# Designing a minibinder against a PAP2 family protein

The target is a PAP2 family protein from Alcanivoracaceae, or possibly one domain of it.

Target sequence: MLIQAGDFISSNARYVAHAHAAAHKDIDGTLQLILANHAGRWTKAWLKDEVQRGRPDGTDQRSFPSGHTMKASVPAWYVTERYGWREGWPYHVGAAVAGAARVEQKRHYAEDVIGTHLLAWGVTRLVTGRDGAPPPVGVTVERGVRLHFFGAF

Starting binder: ETIYEKIAKEVKKVFGGSSSPEDVKLVTLVAIGVLFDDDDKNEESAENALKFAVFIAKLLKKLN

The two are predicted to dock like this:
């Protein structure tokens, strides 16, 4: 029940966020969501290799960060940062369920889940534009794809 | 025929030929993002990306 809900959310949250951005007809935001998902995936993989934290169930050394939590948390922070808390809060509930399911399975400690959610915030905030401002690091689509840093390009 | 050409063709079918360039660009970007988000990038991943692209195109058509 909890585990099934967590797996469903982790597998589908990014798709829901893409539909969310599409409903806004937000081309730049769609690109930012793509970048956020990939940045989250890369950061998670890199830190698992560097931190080497043992899981509660003893199976390996890949406890931090939580992959399932990251997959749900990045979309949650994207929607929140891009479109505001009123639109984003259900995604955060989803991320909490995904994280709780992993703690229940003994795949992660609670602090892994909380830390991953905060890590997802930092990563997402870096590439997501908000309040009409460009993101600190980003790509825009005008006559092609354009890379920029710190919004001053 | 590449997966990108197939996606573009199926999306244009949904829009009925007089589609907004912006809507086509958006659906194409979503499809690319979903496809590259899959580690395996096999035929199943390509089919899922196509299905999702068609879903998003239908969503945008209803919003217009």
């Amino acid at each position: 029940m909890l585990i099934q809900a967590g797996d469903f959310i982790s597998s589908n949250a990014r798709y829901v966020a893409h539909a969310h951005a599409a409903a806004h007809k937000d081309i730049d935001g769609t690109l930012q969501l793509i970048l956020a998902n990939h940045a989250g995936r890369w950061t998670k993989a890199w830190l698992k290799d560097e931190v080497q934290r043992g899981r509660p169930d003893g199976t390996d050394q890949r406890s931090f960060p939580s992959g399932h939590t990251m997959k749900a948390s990045v979309p949650a922070w994207y929607v929140t940062e891009r479109y505001g808390w009123r639109e984003g809060w259900p995604y955060h509930v989803g991320a909490a369920v995904a994280g709780a399911a992993r703690v229940e399975q003994k795949r992660h400690y609670a602090e892994d889940v909380i830390g991953t959610h905060l890590l997802a915030w930092g990563v997402t905030r870096l590439v997501t534009g908000r309040d009409g401002a460009p993101p600190p690091v980003g790509v825009t689509v005008e006559r092609g794809v354009r890379l920029h840093f710190f919004g001053a390009f | 025929e590449t997966i990108y050409e197939k996606i573009a063709k199926e999306v244009k079918k949904v829009f009925g030929g007089s589609s907004s360039p912006e809507d086509v660009k958006l659906v194409t970007l979503v499809a690319i993002g979903v496809l590259f988000d899959d580690d395996d990038k096999n035929e199943e991943s390509a089919e899922n990306a196509l299905k999702f692209a068609v879903f998003i195109a239908k969503l945008l058509k209803k919003l217009n």

Every structure and binding outcome here is computed, and none has been measured.

Step 1. D37N/L60F changes two helices of the binder. Asp37 forms salt bridges with the target's Arg14 and Arg41, while Leu60 rests against its Ala22 and Lys25. With these mutations, the modelled complex seems more loosely bound, and no reliable binding arrangement emerges. Losing the charge or crowding the alanine could each contribute, but the pair cannot tell us which matters.

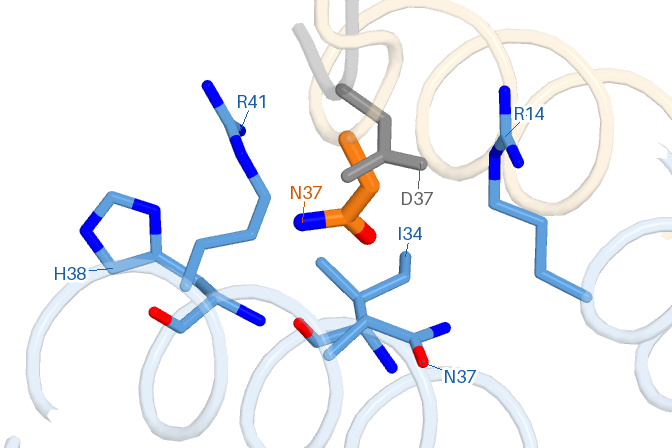
D37N near target Arg14, Asn37 and Arg41, with the old side chain gray, the new one orange and target residues blue. Throughout, dashed lines are the polar contacts of just the one model drawn; the text follows the consensus of the predictions, so the two can differ.

Step 2. K25N/L26E alters neighbors on the binder's second helix. Its Lys25 touches target Ile27, and Leu26 nestles among target Ala22, Lys25, Ile27 and Thr30. Predicted affinity is lower than that of the parent sequence, the best design so far, and the binder's placement is uncertain. Burying a glutamate among largely nonpolar groups is probably costly, though the asparagine may share the blame.

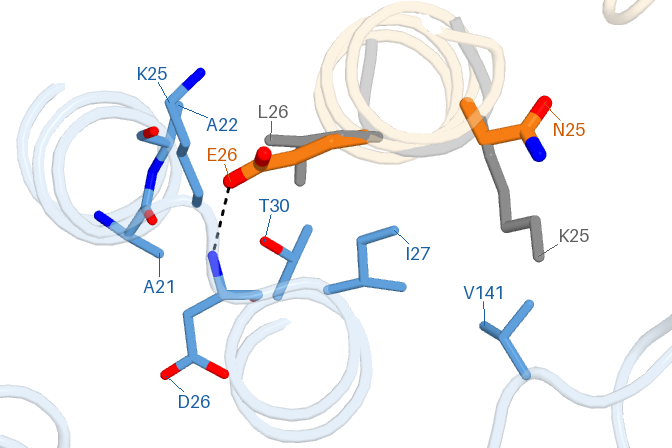
K25N/L26E beside target Ala22, Lys25, Ile27 and Thr30.

Step 3. F36V/D37L replaces the binder's Phe36, which only grazes target His38 and Arg41, along with the salt-bridging Asp37. The pair is predicted to reduce affinity. No dependable complex is available to inspect, so the effect of shrinking the ring cannot be separated from that of swapping the acid for leucine.

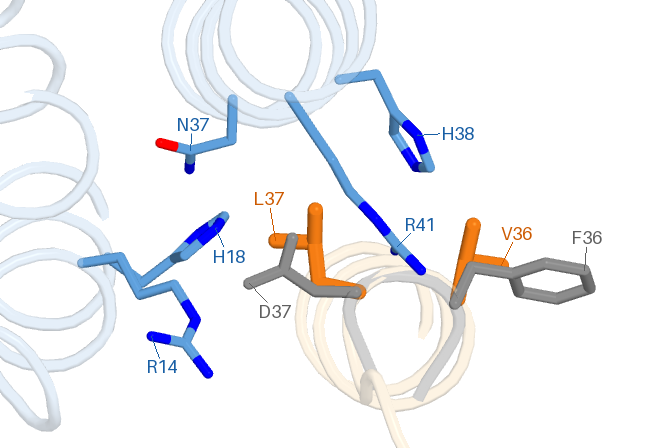
F36V/D37L with target Arg14, His38 and Arg41.

Step 4. F52Y/L60M modifies the binder's third helix, where Phe52 lies against target Tyr15 and His18, and Leu60 against Ala22 and Lys25. The mutations leave the predicted hold on the target looser, without a well-defined docking position. Both look conservative, but one adds a polar hydroxyl and the other trades a branched side chain for a more flexible one.

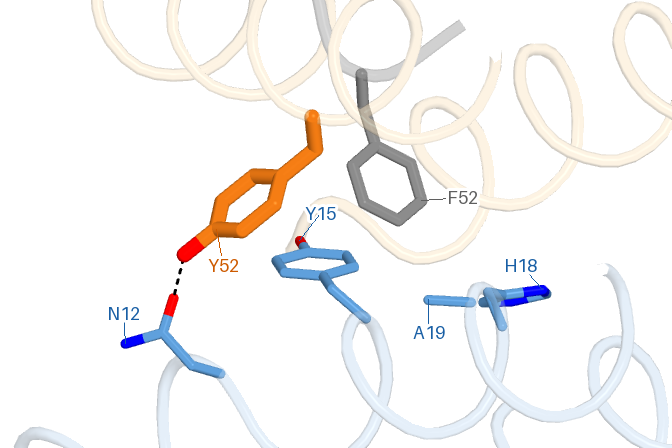
F52Y near target Tyr15, His18 and Ala19.

Step 5. F52Y now comes alone, adding just a hydroxyl to the binder ring that meets target Tyr15 and His18. The computed complex again seems more loosely bound than the parent, and its geometry is unreliable. This mutation is therefore enough to cause a setback without L60M. The hydroxyl may be hard to accommodate, or costly to strip of water.

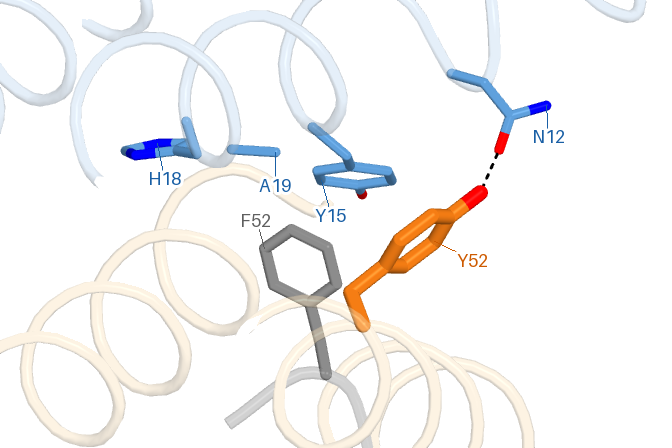
F52Y with target Asn12, Tyr15, His18 and Ala19.

Step 6. L26F puts an aromatic ring where the binder's leucine fits among target Ala22, Lys25, Ile27 and Thr30. Expected affinity is lower than the parent's, and the binder finds no convincing position. Phenylalanine is hydrophobic too, so this site likely selects for size and shape as well.

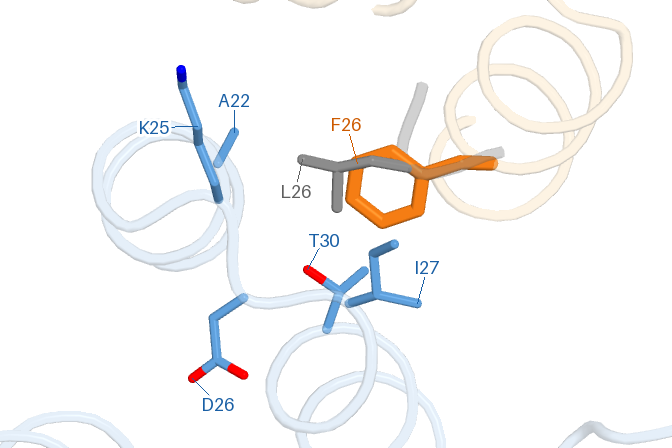
L26F among target Ala22, Lys25, Ile27 and Thr30.

Step 7. F36R puts a positive charge at a binder position that brushes target His38 and Arg41. The prediction is roughly neutral for affinity, and the parent stays. Arginine makes the same glancing contacts, while binder Asp37 loses its packing against Arg14 and Leu60 loses Ala22. Position 36 probably tolerates the swap because it sits at the rim of the interface.

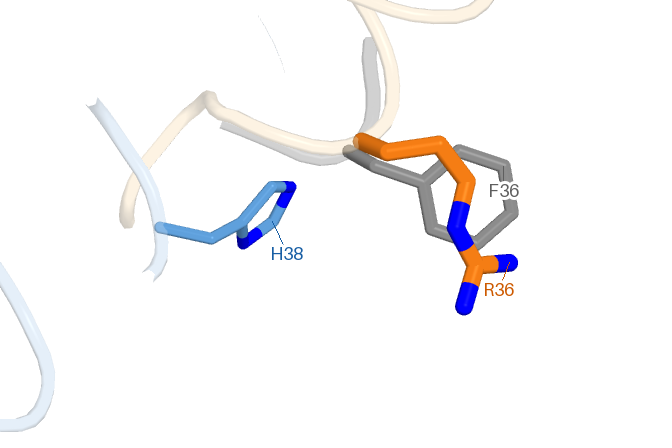
F36R next to target His38.

Step 8. D37T/K41L removes two binder charges: Asp37, paired with target Arg14 and Arg41, and the loop residue Lys41, whose positive charge lies close to that same Arg41. The modelled hold is looser than the parent's, with no trustworthy arrangement of the two proteins. Any relief from repulsion apparently fails to offset the other effects of this pair.

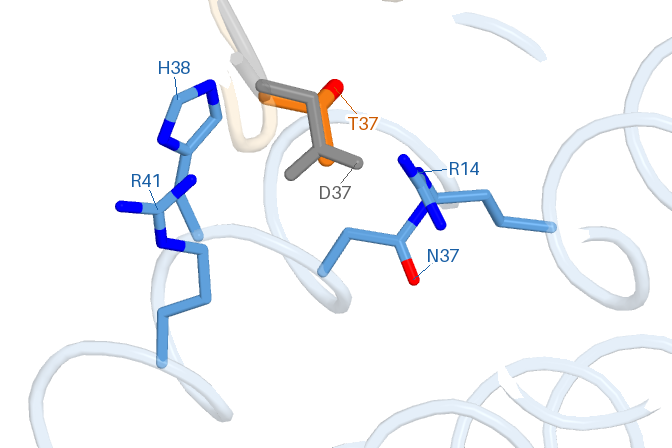
D37T near target Arg14, Asn37, His38 and Arg41.

Step 9. V30I adds one carbon to the binder's Val30, which leans on target His18. The predicted complex seems about as tightly bound, so the parent is kept. Isoleucine still touches His18, but binder Glu22 and Lys25 slip off Ile27, and Asp37 stops packing against Arg14. The extra carbon seems to fit without finding a new partner.

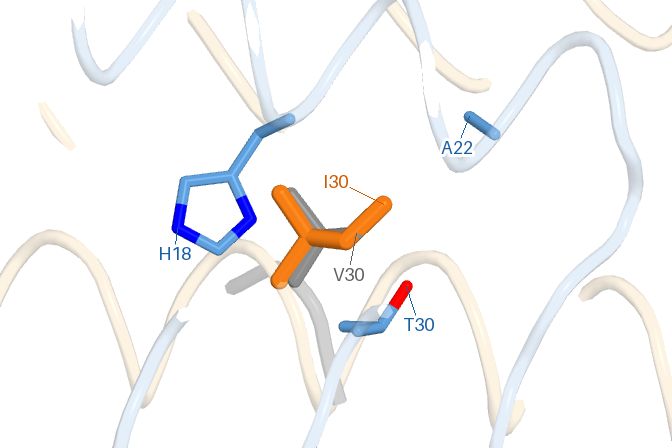
V30I with target His18, Ala22 and Thr30.

Step 10. V30Q offers a longer, polar side chain in place of the same valine beside target His18. Predicted affinity is higher, and this variant becomes the parent sequence. Gln30 packs against His18 and Thr30, and hydrogen bonds to both the His18 backbone and Thr30. Binder Val34 also gains contact with His18, although Glu22 leaves Ile27 and the Asp37 backbone loses a hydrogen bond to Arg41. The amide likely helps by reaching polar partners that neither valine nor isoleucine can satisfy.

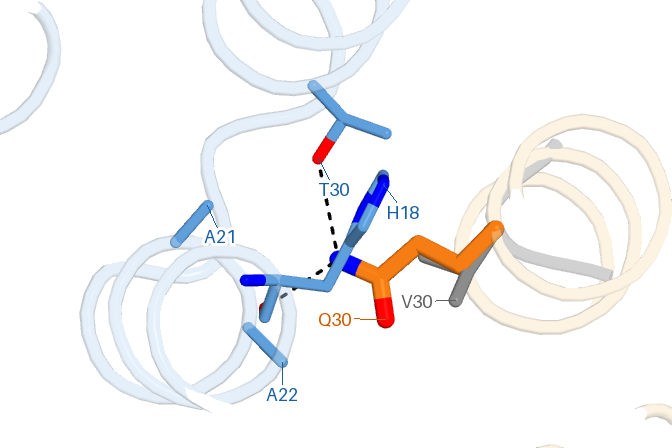
V30Q with target His18, Ala21, Ala22 and Thr30.

Step 11. D37V/I56V replaces the binder's Asp37, still paired with target Arg14 and Arg41, and trims Ile56, which sits on target Ala19. The pair is predicted to enhance affinity greatly, and both mutations are carried forward. Val37 gives up the salt bridges and packs against the target's Asn37 and His38, while Val56 only skims Ala19 and Ala22. Binder Phe52 now reaches Ala19, and Gln30 adds contact with Ala22 and shifts its His18 hydrogen bond from backbone to side chain. The helices may be settling into a better fit, but neither mutation can claim the credit alone. Evidently the earlier losses at position 37 did not mean that an acid is required.

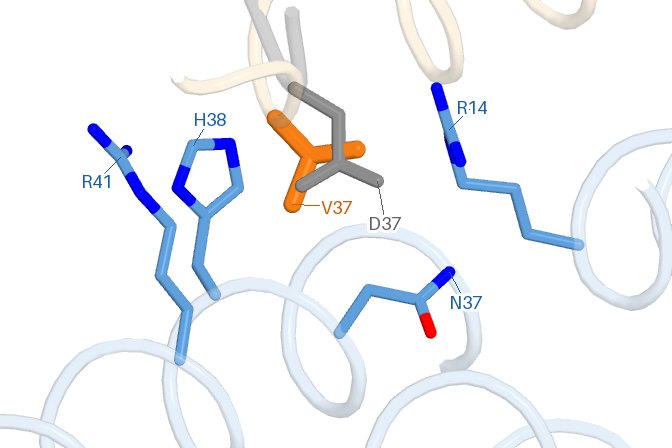
D37V near target Arg14, Asn37, His38 and Arg41.

Step 12. G33N/N64E changes the binder's Gly33, in faint contact with target His18 and Ile34, and its terminal Asn64, just within reach of target Lys25. The computed hold becomes far looser, and no credible complex forms. Glycine may let the helix approach so closely that a side chain has no room, although N64E could also contribute.

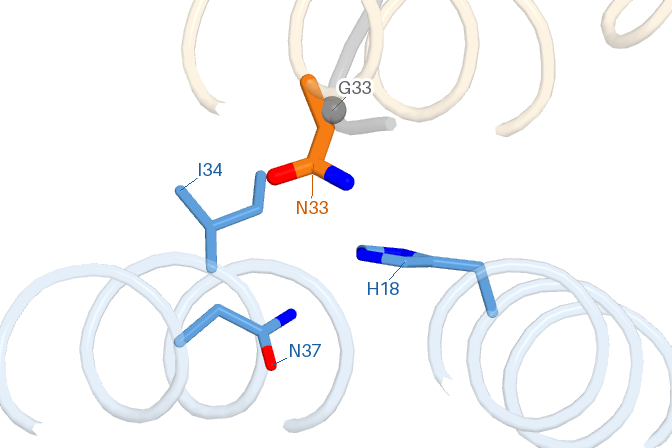
G33N facing target His18, Ile34 and Asn37.

Step 13. L26I moves the branch point of the binder side chain that contacts target Ala22, Lys25 and Ile27. The modelled complex seems more loosely bound than the parent. Ile26 keeps Lys25 and Ile27 but misses Ala22, and binder Leu29 loses Ile27. Since the two residues are isomers, leucine's advantage probably lies in its shape, with the fork farther from the backbone.

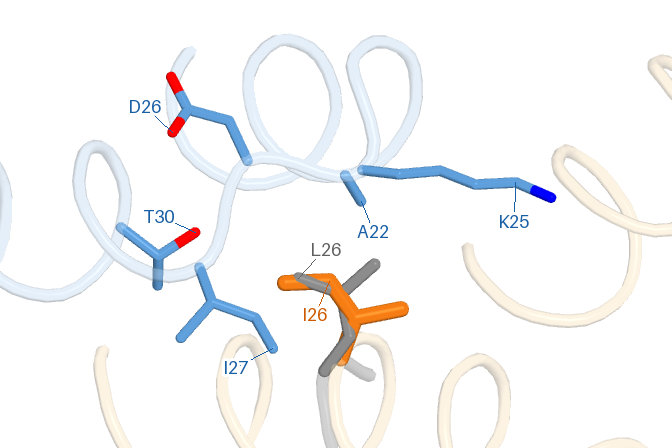
L26I among target Ala22, Lys25, Ile27 and Thr30.

Step 14. V34D/V56A swaps out two binder valines: Val34, seated against target Tyr15 and His18, and Val56, lightly touching Ala19 and Ala22. Expected affinity is far lower, and the binder cannot be placed with confidence. Pressing a carboxylate against those rings is the likelier problem, though shortening position 56 may also leave a gap.

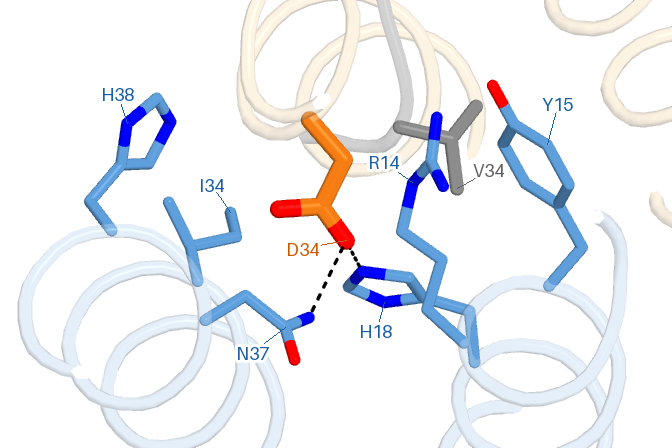
V34D near target Arg14, Tyr15 and His18.

Step 15. L26Y/L29Y enlarges two binder leucines. Leu26 contacts target Ala22, Lys25 and Ile27, while Leu29 spans Ile27, Thr30, Leu31 and Ile34. The predicted effect is a large reduction in affinity, with no reliable docking. Two bulky rings with polar tips plausibly overfill this mostly aliphatic patch. That fits the earlier L26F result, but leaves the separate effect of L29Y unknown.

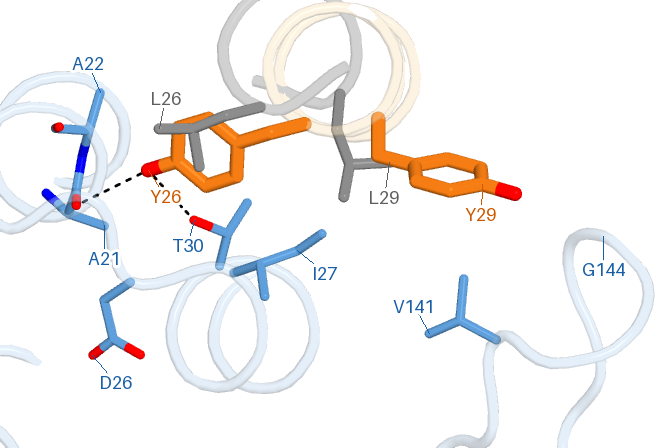
L26Y/L29Y with target Ala22, Ile27 and Thr30.

Step 16. L60W installs the largest side chain where the binder's Leu60 rests on target Ala22. It leaves the predicted hold far looser than the parent's. Trp60 does contact both Ala22 and Lys25, but binder Asp23 loses its salt bridge to that lysine, Phe52 loses Ala19, and Leu63 loses Ala23. The ring appears to win local contact at the expense of the surrounding fit.

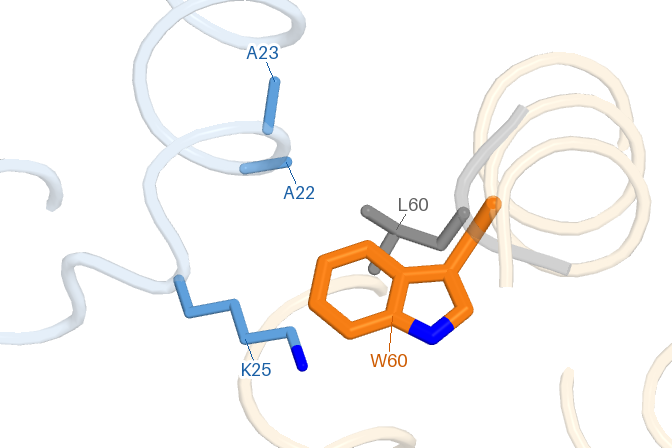
L60W beside target Ala22, Ala23 and Lys25.

Step 17. Q30M replaces the binder glutamine that hydrogen bonds to target His18 and Thr30 and also touches Ala22. The computed complex seems far more loosely bound, and its arrangement becomes uncertain. Methionine has similar reach but no amide, which suggests that glutamine's value comes from its hydrogen bonds more than its length.

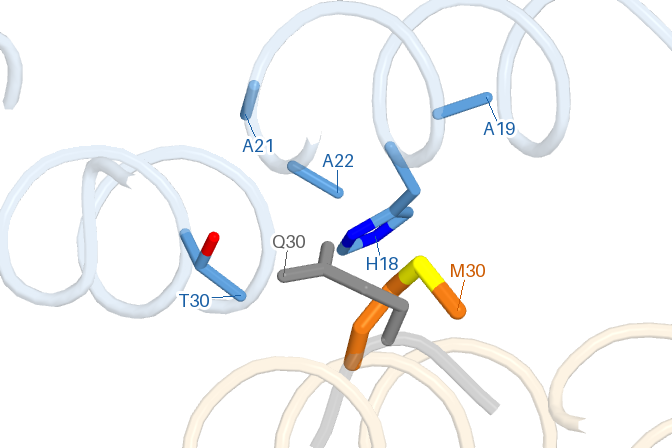
Q30M with target His18, Ala22 and Thr30.

Step 18. F52Y/L59I revisits the binder's Phe52, now against target Tyr15, His18 and Ala19, and alters Leu59, which grazes Ala19. Predicted affinity is lower than the parent's. Tyr52 hydrogen bonds to the backbone of Tyr15 and Ala19 but no longer packs on Ala19, and Ile59 makes no consistent target contact. The new bonds may not repay the lost packing and the cost of burying a hydroxyl, though both mutations could be involved.

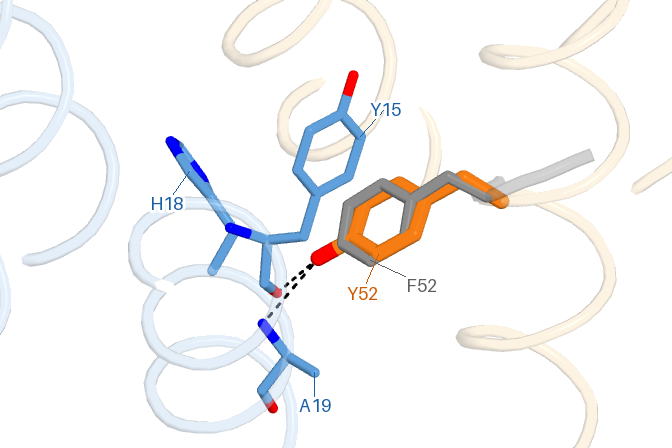
F52Y with target Tyr15, His18 and Ala19.

Step 19. D38S changes an acidic binder loop residue that has only slight contact with target Arg14. The mutation is predicted to enhance affinity and joins the parent sequence. Ser38 hydrogen bonds to Arg14, and binder Phe36 gains packing against Ile34, while Leu63 loses Ala23. A small hydroxyl seems better placed to meet the arginine than the aspartate was, despite lacking the opposite charge.

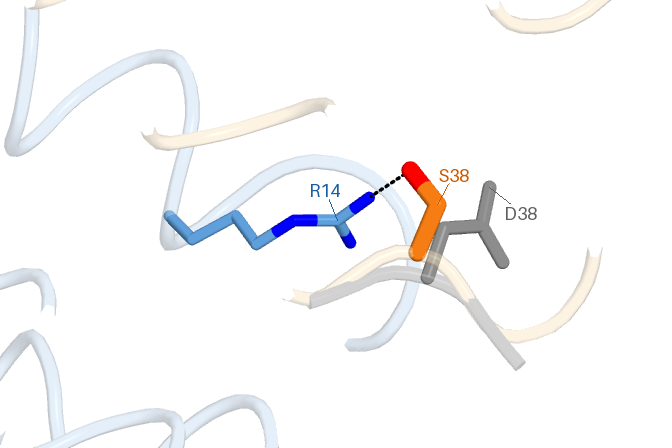
D38S next to target Arg14.

The best design overall carries V30Q/D37V/D38S/I56V. It has a confidently modelled interface and is predicted to bind far better than the starting binder.

Final binder: ETIYEKIAKEVKKVFGGSSSPEDVKLVTLQAIGVLFVSDDKNEESAENALKFAVFVAKLLKKLN

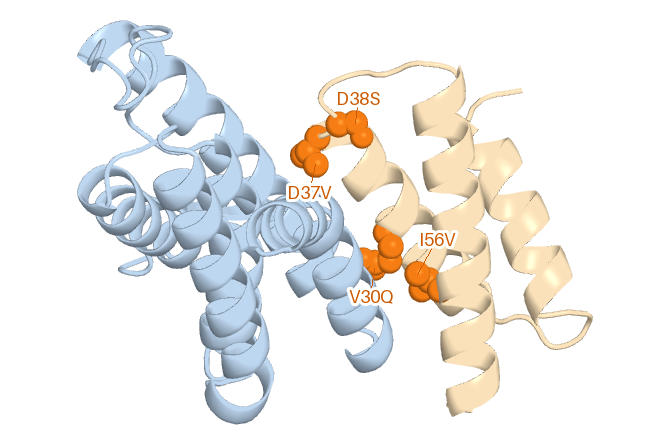
The whole final complex, with the target pale blue, the binder pale orange and the side chains that differ from the start as orange spheres.

For this target, the predictions favor a snug nonpolar face with a few well-placed polar groups. On the binder's second helix, that means leucine at 26 against target Ala22, Lys25 and Ile27, and glutamine at 30 to hydrogen bond with His18 and Thr30. Leu29, covering target Ile27, Leu31 and Ile34, and Val34, against Tyr15 and His18, also carry the interface. These two and Gly33 look worth keeping, although each was changed only as part of a pair. On the third helix, the models prefer phenylalanine at 52 against Tyr15, His18 and Ala19, and leucine at 60.

Near the target's Arg14, Asn37 and His38, the predictions favor binder Val37, a gain seen only together with Val56 over Ala19, and a small hydrogen-bonding serine at 38. Salt bridges remain at the edges, from binder Asp23 to target Lys25 and from Asp39 to Arg41, but an acid beside every arginine appears unnecessary.

The predictions argue against aromatic rings or isoleucine at binder position 26, methionine at 30, tyrosine at 52 and tryptophan at 60. More tentatively, they discourage burying acids at 26 or 34. Throughout, a new contact looks worthwhile only when the rest of the binder stays well seated.